# Side-chain edits in a minibinder against a bS18 acetyltransferase

The binder covers a patch of beta strands on the [ribosomal protein bS18]-alanine N-acetyltransferase from Nitrosomonadales, along with nearby loops and part of a helix. The patch mixes phenylalanine, methionine and leucine with polar and acidic side chains.

Target sequence: MSAVLNNAPSFRPMCLDDLDKVMASELKIYSHPWTFGNFRDSLNAGYSCWIYEYGESLIGYGLVMLAAGEAHLLNVGIAKEWQRQGMGRKLMQHLIKVSREYQAEFMFLEVRPSNIPAIRLYEDIGFNEMAIRKNYYPAHGGREDAVLMGMTL

Starting minibinder, 94 residues: MSSRLTRREYMEELHEKEYKDLLETTDRFFQKMVEEFGGDPEAIERRFRSYIRVLRYYLIKRLGLTEEQASEILNAMWEVFRAKMRELRRRRGR

This is the structural model for those sequences.
Amino acid sequence: MSAVLNNAPSFRPMCLDDLDKVMASELKIYSHPWTFGNFRDSLNAGYSCWIYEYGESLIGYGLVMLAAGEAHLLNVGIAKEWQRQGMGRKLMQHLIKVSREYQAEFMFLEVRPSNIPAIRLYEDIGFNEMAIRKNYYPAHGGREDAVLMGMTL
Amino acid sequence: MSSRLTRREYMEELHEKEYKDLLETTDRFFQKMVEEFGGDPEAIERRFRSYIRVLRYYLIKRLGLTEEQASEILNAMWEVFRAKMRELRRRRGR
């Protein structure tokens, strides 16, 4: 029987056992990655944390804090081998769906101005620039601003 | 002589900076929307209304502006937007 659990990409809640794989990908994606503790603390705080997978392959992950009618995208990553295939949009659409089911009215995120592909994706989805937060992110030799973006859900 | 700003003066200076930034943002917003929607005025306006809604929330809830202060900024942004829309329609008409 090869029915094989028909290997369409799918989403599921993240758990602590996922964190080694998530960290391996995070370290490859970002110059200033989250720590293992950041992910662990997000799970322990009960944030909405998701795995995007195909079979045993990690496509990506996304973490959203849902509170008081707001959704805050805290981290999102697509594994390098899955990038540029539309997976970022699908992950974002899932996180938006989850946020709407929670009845959040607005979603916010921060993004480095240097992360042009992410900004273009977010704008295409419906996010708009709200503000610049000076020196928000660490960077080599100093700090980098953040673009705060927001979207009506 | 001290040149330190009072709390009220500091808050007023912040609002003025946000005002200037938001007007510049409206201009950038319009350029992006023309590129995205090919000059479709209804699509552009729908996106702007959605933007205004989240921005009003942000100004009041996160920056602490009063409804009056937020409305002043947003009305100015609407004036810029409508001027840009009239120009767009004039160019695409005929």

The binder's second helix lies across target Phe106, Phe108 and Met130 and reaches target Glu70. Its first helix passes target Glu123, Asp124, Asn128 and Glu129. All structures and binding changes here come from computation, with nothing measured in the lab. Each step edits the best design so far, and edits carry forward only when predicted binding improves.

1. Y51D+Y57I replaces two binder tyrosines. Tyr51 rests on target Asn128 and hydrogen-bonds to the Glu129 backbone, while Tyr57 bonds to target Glu70 and lies against Phe106 and Phe108. Against the start, the pair is predicted to make a far poorer binder. The variant cannot be placed reliably, so its contacts are unknown. Losing both rings and their hydrogen bonds is a plausible cause.

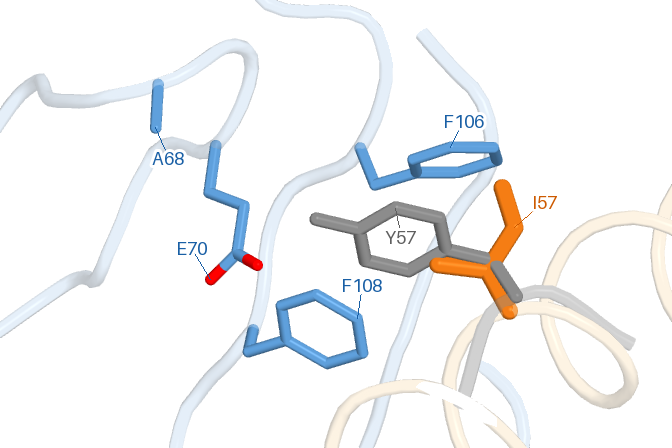
Y57I, laid onto the earlier pose, with the old side chain gray, the new one orange, and target Ala68, Glu70, Phe106 and Phe108 blue. In every panel, a dashed line is a polar contact in that particular model; the text follows the consensus of the predictions, so the two can differ.

2. R47N shortens a binder arginine that bonds to the backbone of target Glu123 and Phe127 and touches Gly126. Predicted affinity is essentially unaltered, so Arg47 stays. The asparagine makes no lasting contact, while binder Tyr51 gains one with target Met130. The arginine's bonds may add little, or the new packing may offset their loss.

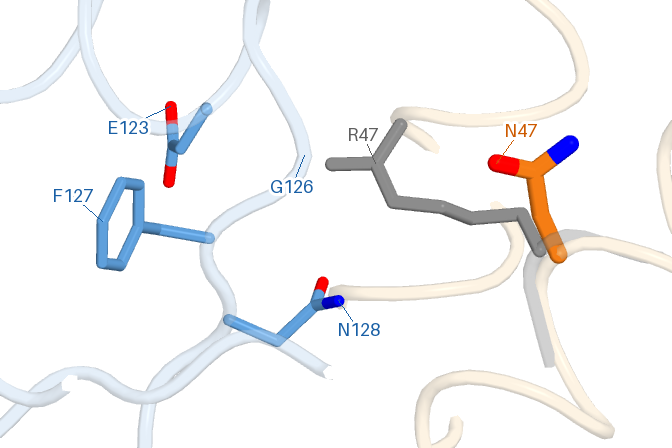
R47N beside target Glu123, Gly126, Phe127 and Asn128.

3. Y57H puts a smaller ring where binder Tyr57 meets target Glu70, Phe106 and Phe108. The edit has a roughly neutral influence on modelled binding and is not kept. Histidine preserves the hydrogen bond and the packing, which suggests that either polar ring can serve.

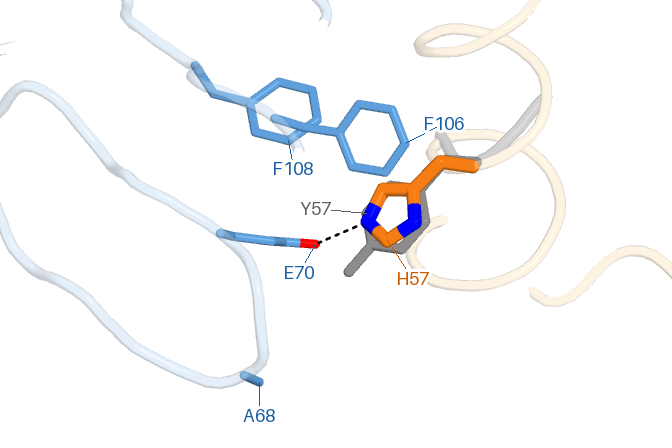
Y57H beside target Glu70, Phe106 and Phe108.

4. Y51W enlarges the binder ring that rests on target Asn128 and bonds to the Glu129 backbone. It is predicted to give a better binder and carries forward. Trp51 has the same partners, so the contacts alone do not explain the gain. Its broader indole may cover the strand more fully while still donating a hydrogen bond.

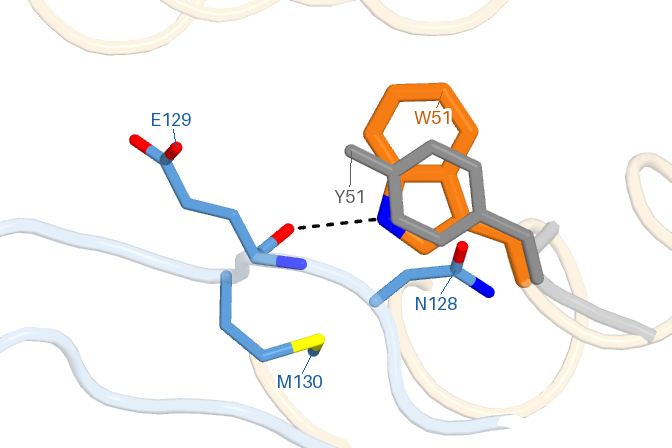
Y51W beside target Asn128, Glu129 and Met130.

5. F29W+R62K changes binder Phe29, which touches target Asn128, and binder Arg62, which forms a salt bridge with target Glu70 but lies near Arg133. Computed affinity improves, and both edits are kept. Trp29 hydrogen-bonds to Asn128, while Lys62 retains the salt bridge and lies along Glu70 without crowding Arg133. The added bond or reduced charge repulsion could be responsible.

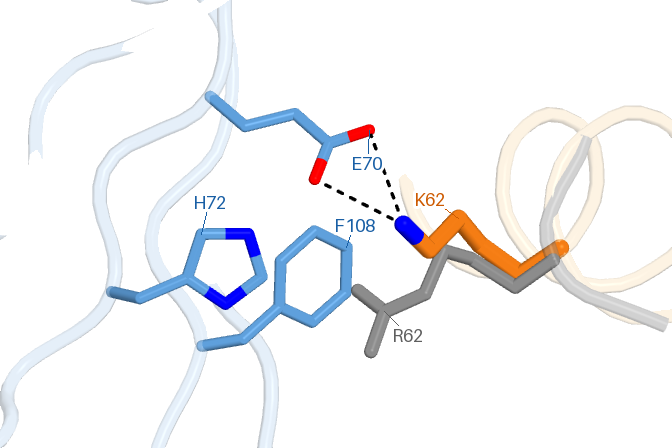
R62K beside target Glu70, His72 and Phe108.

6. R53P+K62R alters binder Arg53, which leans on target Thr152, and the lysine paired with target Glu70. Together they disfavor predicted binding and are dropped. Pro53 only grazes target Phe106 and Thr152, and Arg62 again approaches target Arg133. Proline lacks the amide hydrogen that a helix uses, so both helix strain and repulsion are possible causes.

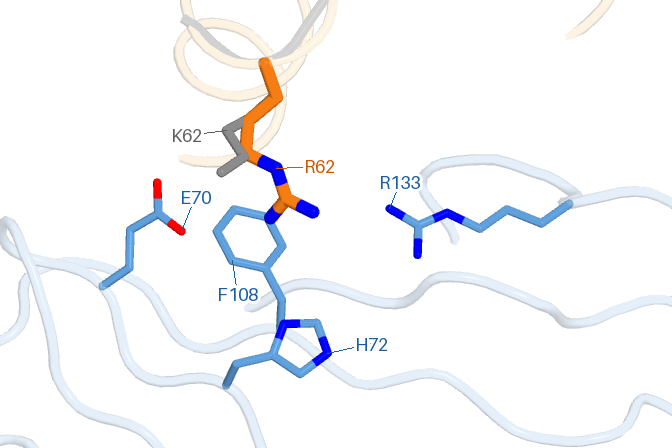
K62R beside target Glu70, His72, Phe108 and Arg133.

7. K62H replaces the binder lysine that pairs with target Glu70. Against the best design so far, binding is predicted to be about unchanged, and lysine stays. His62 hydrogen-bonds to Glu70, and binder Tyr58 gains contact with target Phe108. A full salt bridge seems dispensable here.

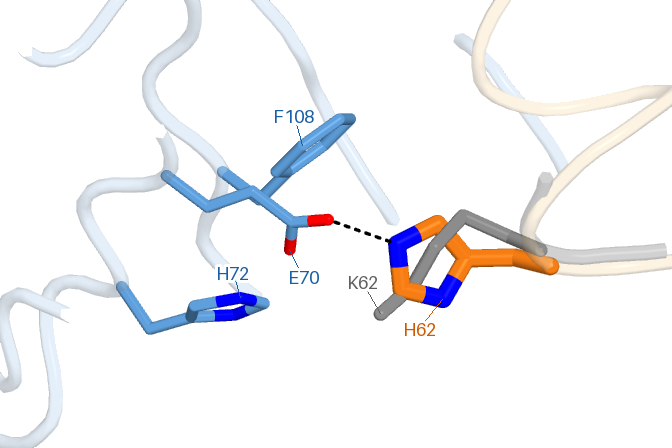
K62H beside target Glu70, His72 and Phe108.

8. T25L lengthens a residue in the binder's first helix that scarcely reaches target Glu129. Modelled affinity improves, and the edit joins the best design so far. Leu25 settles against Glu129, probably thanks to its longer reach. Even a charged glutamate has methylene groups that a nonpolar neighbor can cover.

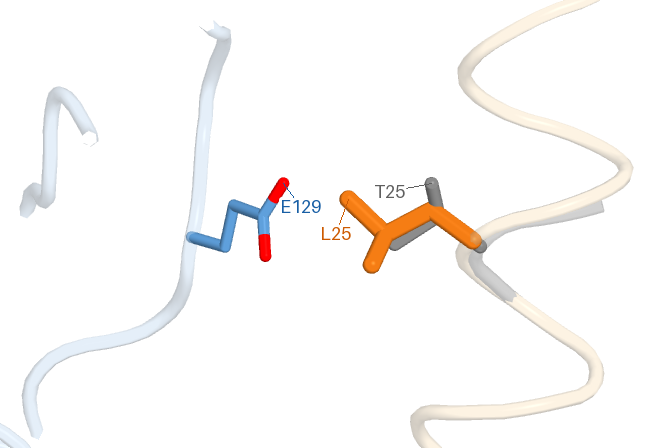
T25L beside target Glu129.

9. W29Q+S50W changes binder Trp29, bonded to target Asn128, and binder Ser50, whose backbone bonds to target Thr152. The predicted influence on binding is about neutral, and neither edit is kept. Both bonds survive, and binder Arg28 gains a salt bridge with target Glu129. Glutamine can apparently supply the polar contact, while a backbone bond needs no particular side chain.

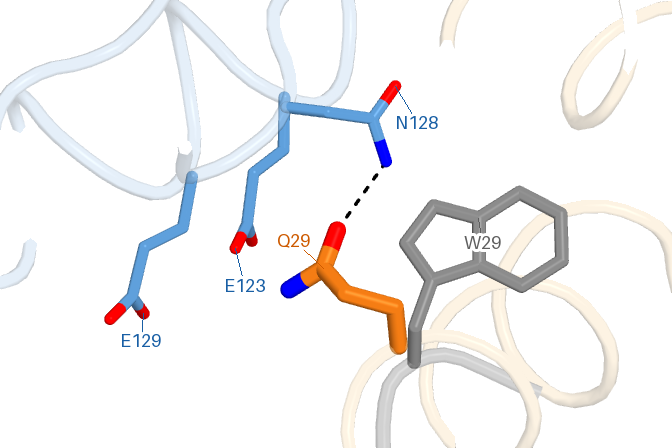
W29Q beside target Glu123, Asn128 and Glu129.

10. L25I+R53K+K62Y edits the binder residues touching target Glu129, Thr152 and Glu70, respectively. The set is predicted to leave a poorer binder and is dropped. Ile25 hardly reaches Glu129, Lys53 touches target Phe106 and Thr152, and Tyr62 bonds to Glu70, which also pairs with binder Lys61. Lost leucine packing would fit step 8, though this step does not isolate it.

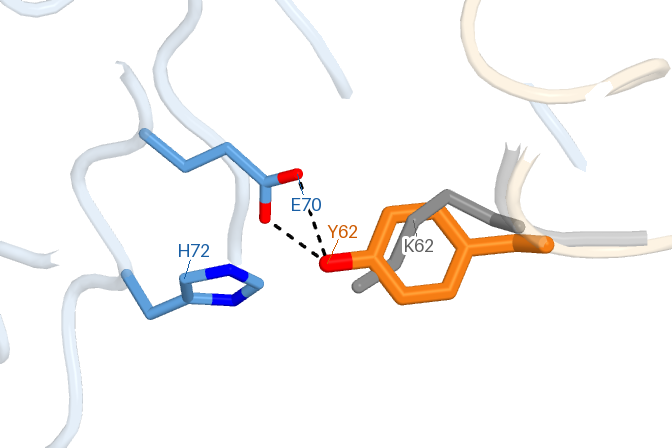
K62Y beside target Glu70 and His72.

11. Y57H returns in the current design, where binder Tyr57 still meets target Glu70, Phe106 and Phe108. Expected affinity is about unaltered, so tyrosine remains. His57 packs less against Glu70 but keeps the hydrogen bond and both phenylalanine contacts, which appears sufficient.

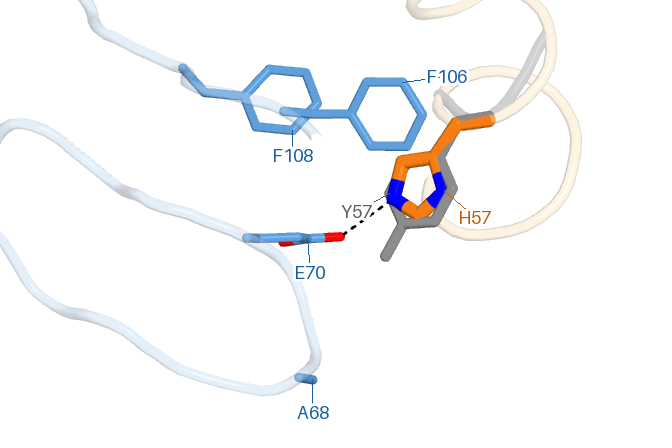
Y57H with target Ala68, Glu70, Phe106 and Phe108.

12. S50Q+R53H+K62F changes two binder neighbors of target Thr152 and the lysine on target Glu70. The combination has little influence on computed binding and is set aside. Gln50 keeps the backbone bond, His53 touches target Phe106 and Thr152, and Phe62 lies against target Glu70, His72 and Phe108. Binder Lys61 takes over the salt bridge, perhaps compensating for the missing charge.

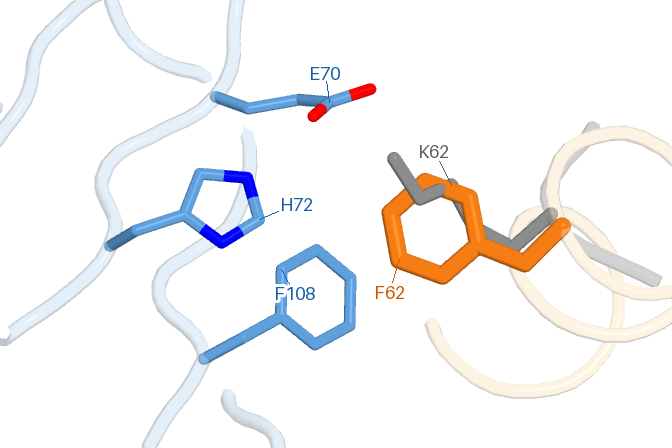
K62F beside target Glu70, His72 and Phe108.

13. V54A+Y57L+Y58W reshapes the binder's second helix. Val54 nestles among target Phe106, Phe108, Met130, Gly150 and Met151, Tyr57 spans target Glu70 and the phenylalanines, and Tyr58 covers target Met130, Ala131 and Leu148. The result is predicted to be a far poorer binder and is discarded. Ala54 loses Phe108 and Gly150, Leu57 retains only Phe106, and Trp58 trades Ala131 for Phe106. Backbone bonds to target Thr152 also vanish. The hydrophobic center probably fits less well, though no single edit can be blamed.

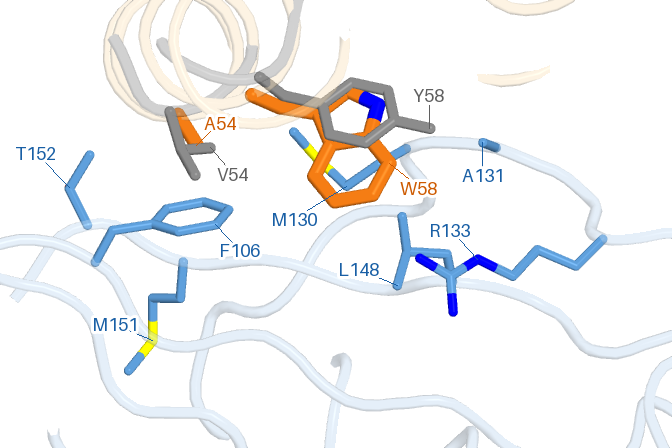
V54A+Y58W among target Phe106, Met130, Ala131, Leu148, Met151 and Thr152.

14. Q31P+E36L+R53A changes binder Gln31, which has no stable target contact, Glu36, which lies near target Asp124, and Arg53, which rests on target Thr152. Predicted affinity improves, and all three carry forward. Leu36 now lies against Asp124, Pro31 makes no steady contact, and Ala53 only brushes the target. Binder Ser50 bonds to Thr152 through its side chain instead of its backbone. Relieving repulsion between two acids is a likely explanation, but E36L is never tested alone.

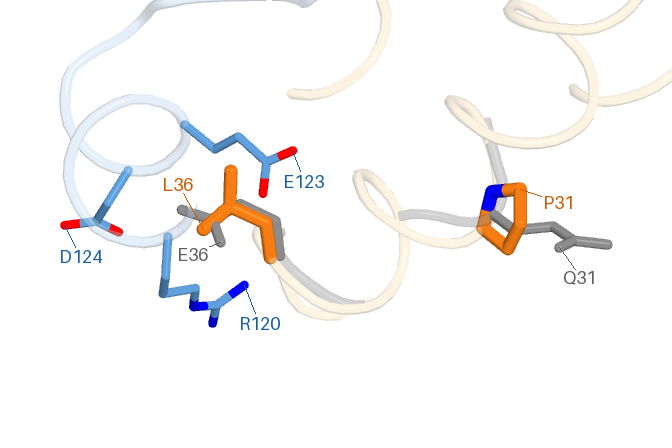
Q31P+E36L with target Arg120, Glu123 and Asp124.

15. W51N+V54I+Y57W shrinks the binder ring on target Asn128 and Glu129, and enlarges two binder residues over target Phe106 and Phe108. These edits strongly disfavor modelled binding and are dropped. Asn51 bonds to Asn128 but misses the Glu129 backbone, Ile54 keeps valine's partners, and Trp57 lacks the hydrogen bond to target Glu70. Binder Trp29 shifts its bond to the Glu129 backbone. The lost ring, altered bonds or crowding could each contribute.

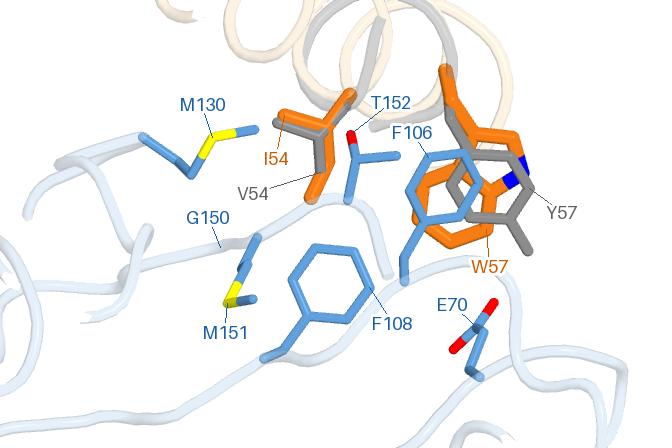
V54I+Y57W among target Glu70, Phe106, Phe108, Met130, Gly150 and Met151.

16. E16R reverses a charge on the binder's first helix, at a site with no lasting target contact. It is predicted to leave binding much the same and is not kept. Arg16 finds no partner either, presumably because it is too far from the target.

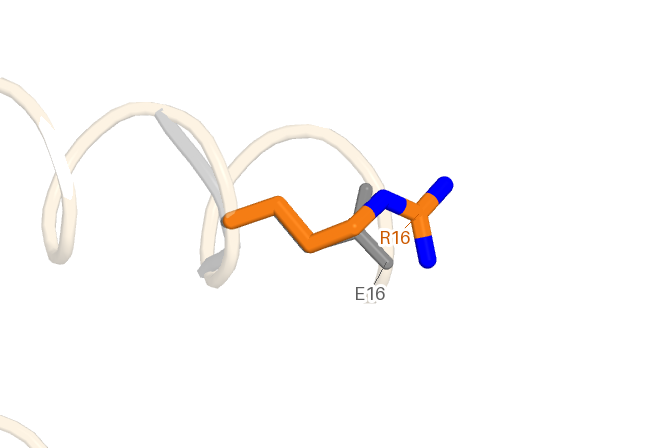
E16R, with no target residue close enough to draw.

17. Y57H+K62T changes two binder partners of target Glu70, the hydrogen-bonding tyrosine and the salt-bridging lysine. Computed affinity is roughly unaltered, and the best design so far stands. His57 maintains the tyrosine's contacts, whereas Thr62 scarcely meets Glu70. This again suggests that position 62 can do without its salt bridge.

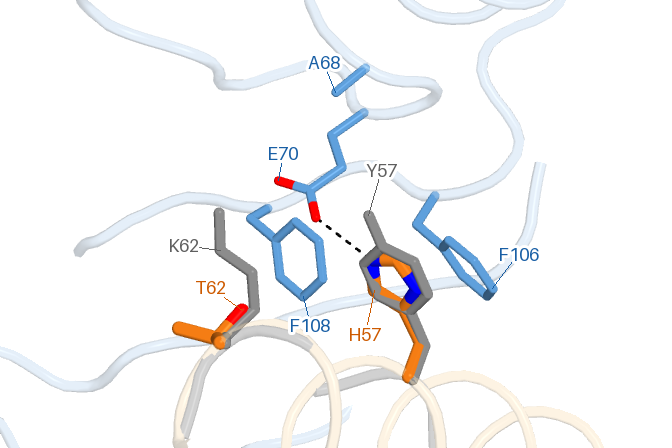
Y57H+K62T beside target Glu70, Phe106 and Phe108.

18. W29V+W51Y+Y57L reduces three binder aromatics, which bond to target Asn128, the Glu129 backbone and Glu70, respectively. The set strongly disfavors predicted binding and is discarded. Val29 barely reaches Asn128, Tyr51 keeps the backbone bond, and Leu57 touches target Phe106 and Phe108 but loses Glu70. Undoing step 4 and losing polar contacts probably outweigh a new salt bridge between binder Glu35 and target Arg120.

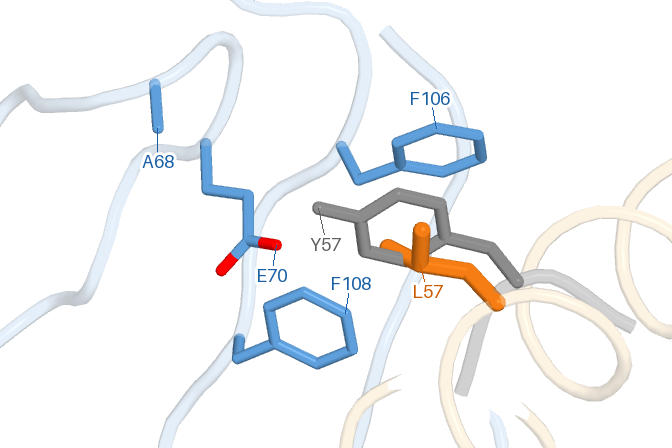
Y57L beside target Glu70, Phe106 and Phe108.

The best design overall comes from step 14 and carries T25L+F29W+Q31P+E36L+Y51W+R53A+R62K. Its interface is modelled with confidence, and it is predicted to bind far better than the start.

Final sequence: MSSRLTRREYMEELHEKEYKDLLELTDRWFPKMVELFGGDPEAIERRFRSWIAVLRYYLIKKLGLTEEQASEILNAMWEVFRAKMRELRRRRGR

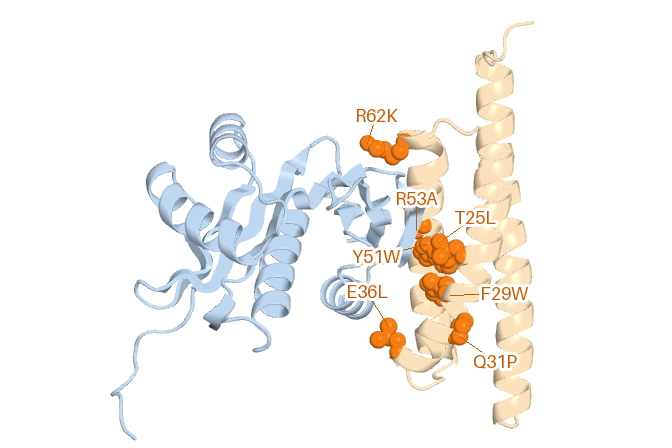
The final complex, with the target pale blue, the binder pale orange and side chains that differ from the start as orange spheres.

The predictions favor a binder that covers the target's hydrophobic strands and hydrogen-bonds along their edges. Binder Val54, Leu55 and Tyr58 fill the center around target Phe106, Phe108 and Met130. Position 51 favors tryptophan, lying on target Asn128 and bonding to the Glu129 backbone. Position 57 suits tyrosine or histidine, rings that reach both the phenylalanines and target Glu70.

On the binder's first helix, the predictions favor leucine at 25 against target Glu129. A hydrogen-bonding side chain at 29 and leucine in place of an acid at 36 also look useful, although that evidence comes from combined edits. Binder positions 47, 50, 53 and 62 appear more tolerant.

The predictions caution against like charges near target Asp124 or Arg133, and possibly against proline in the second helix. The largest predicted losses all combine a residue at binder position 57 other than tyrosine or histidine with a smaller side chain at 51 or 54, making that the clearest pattern to avoid.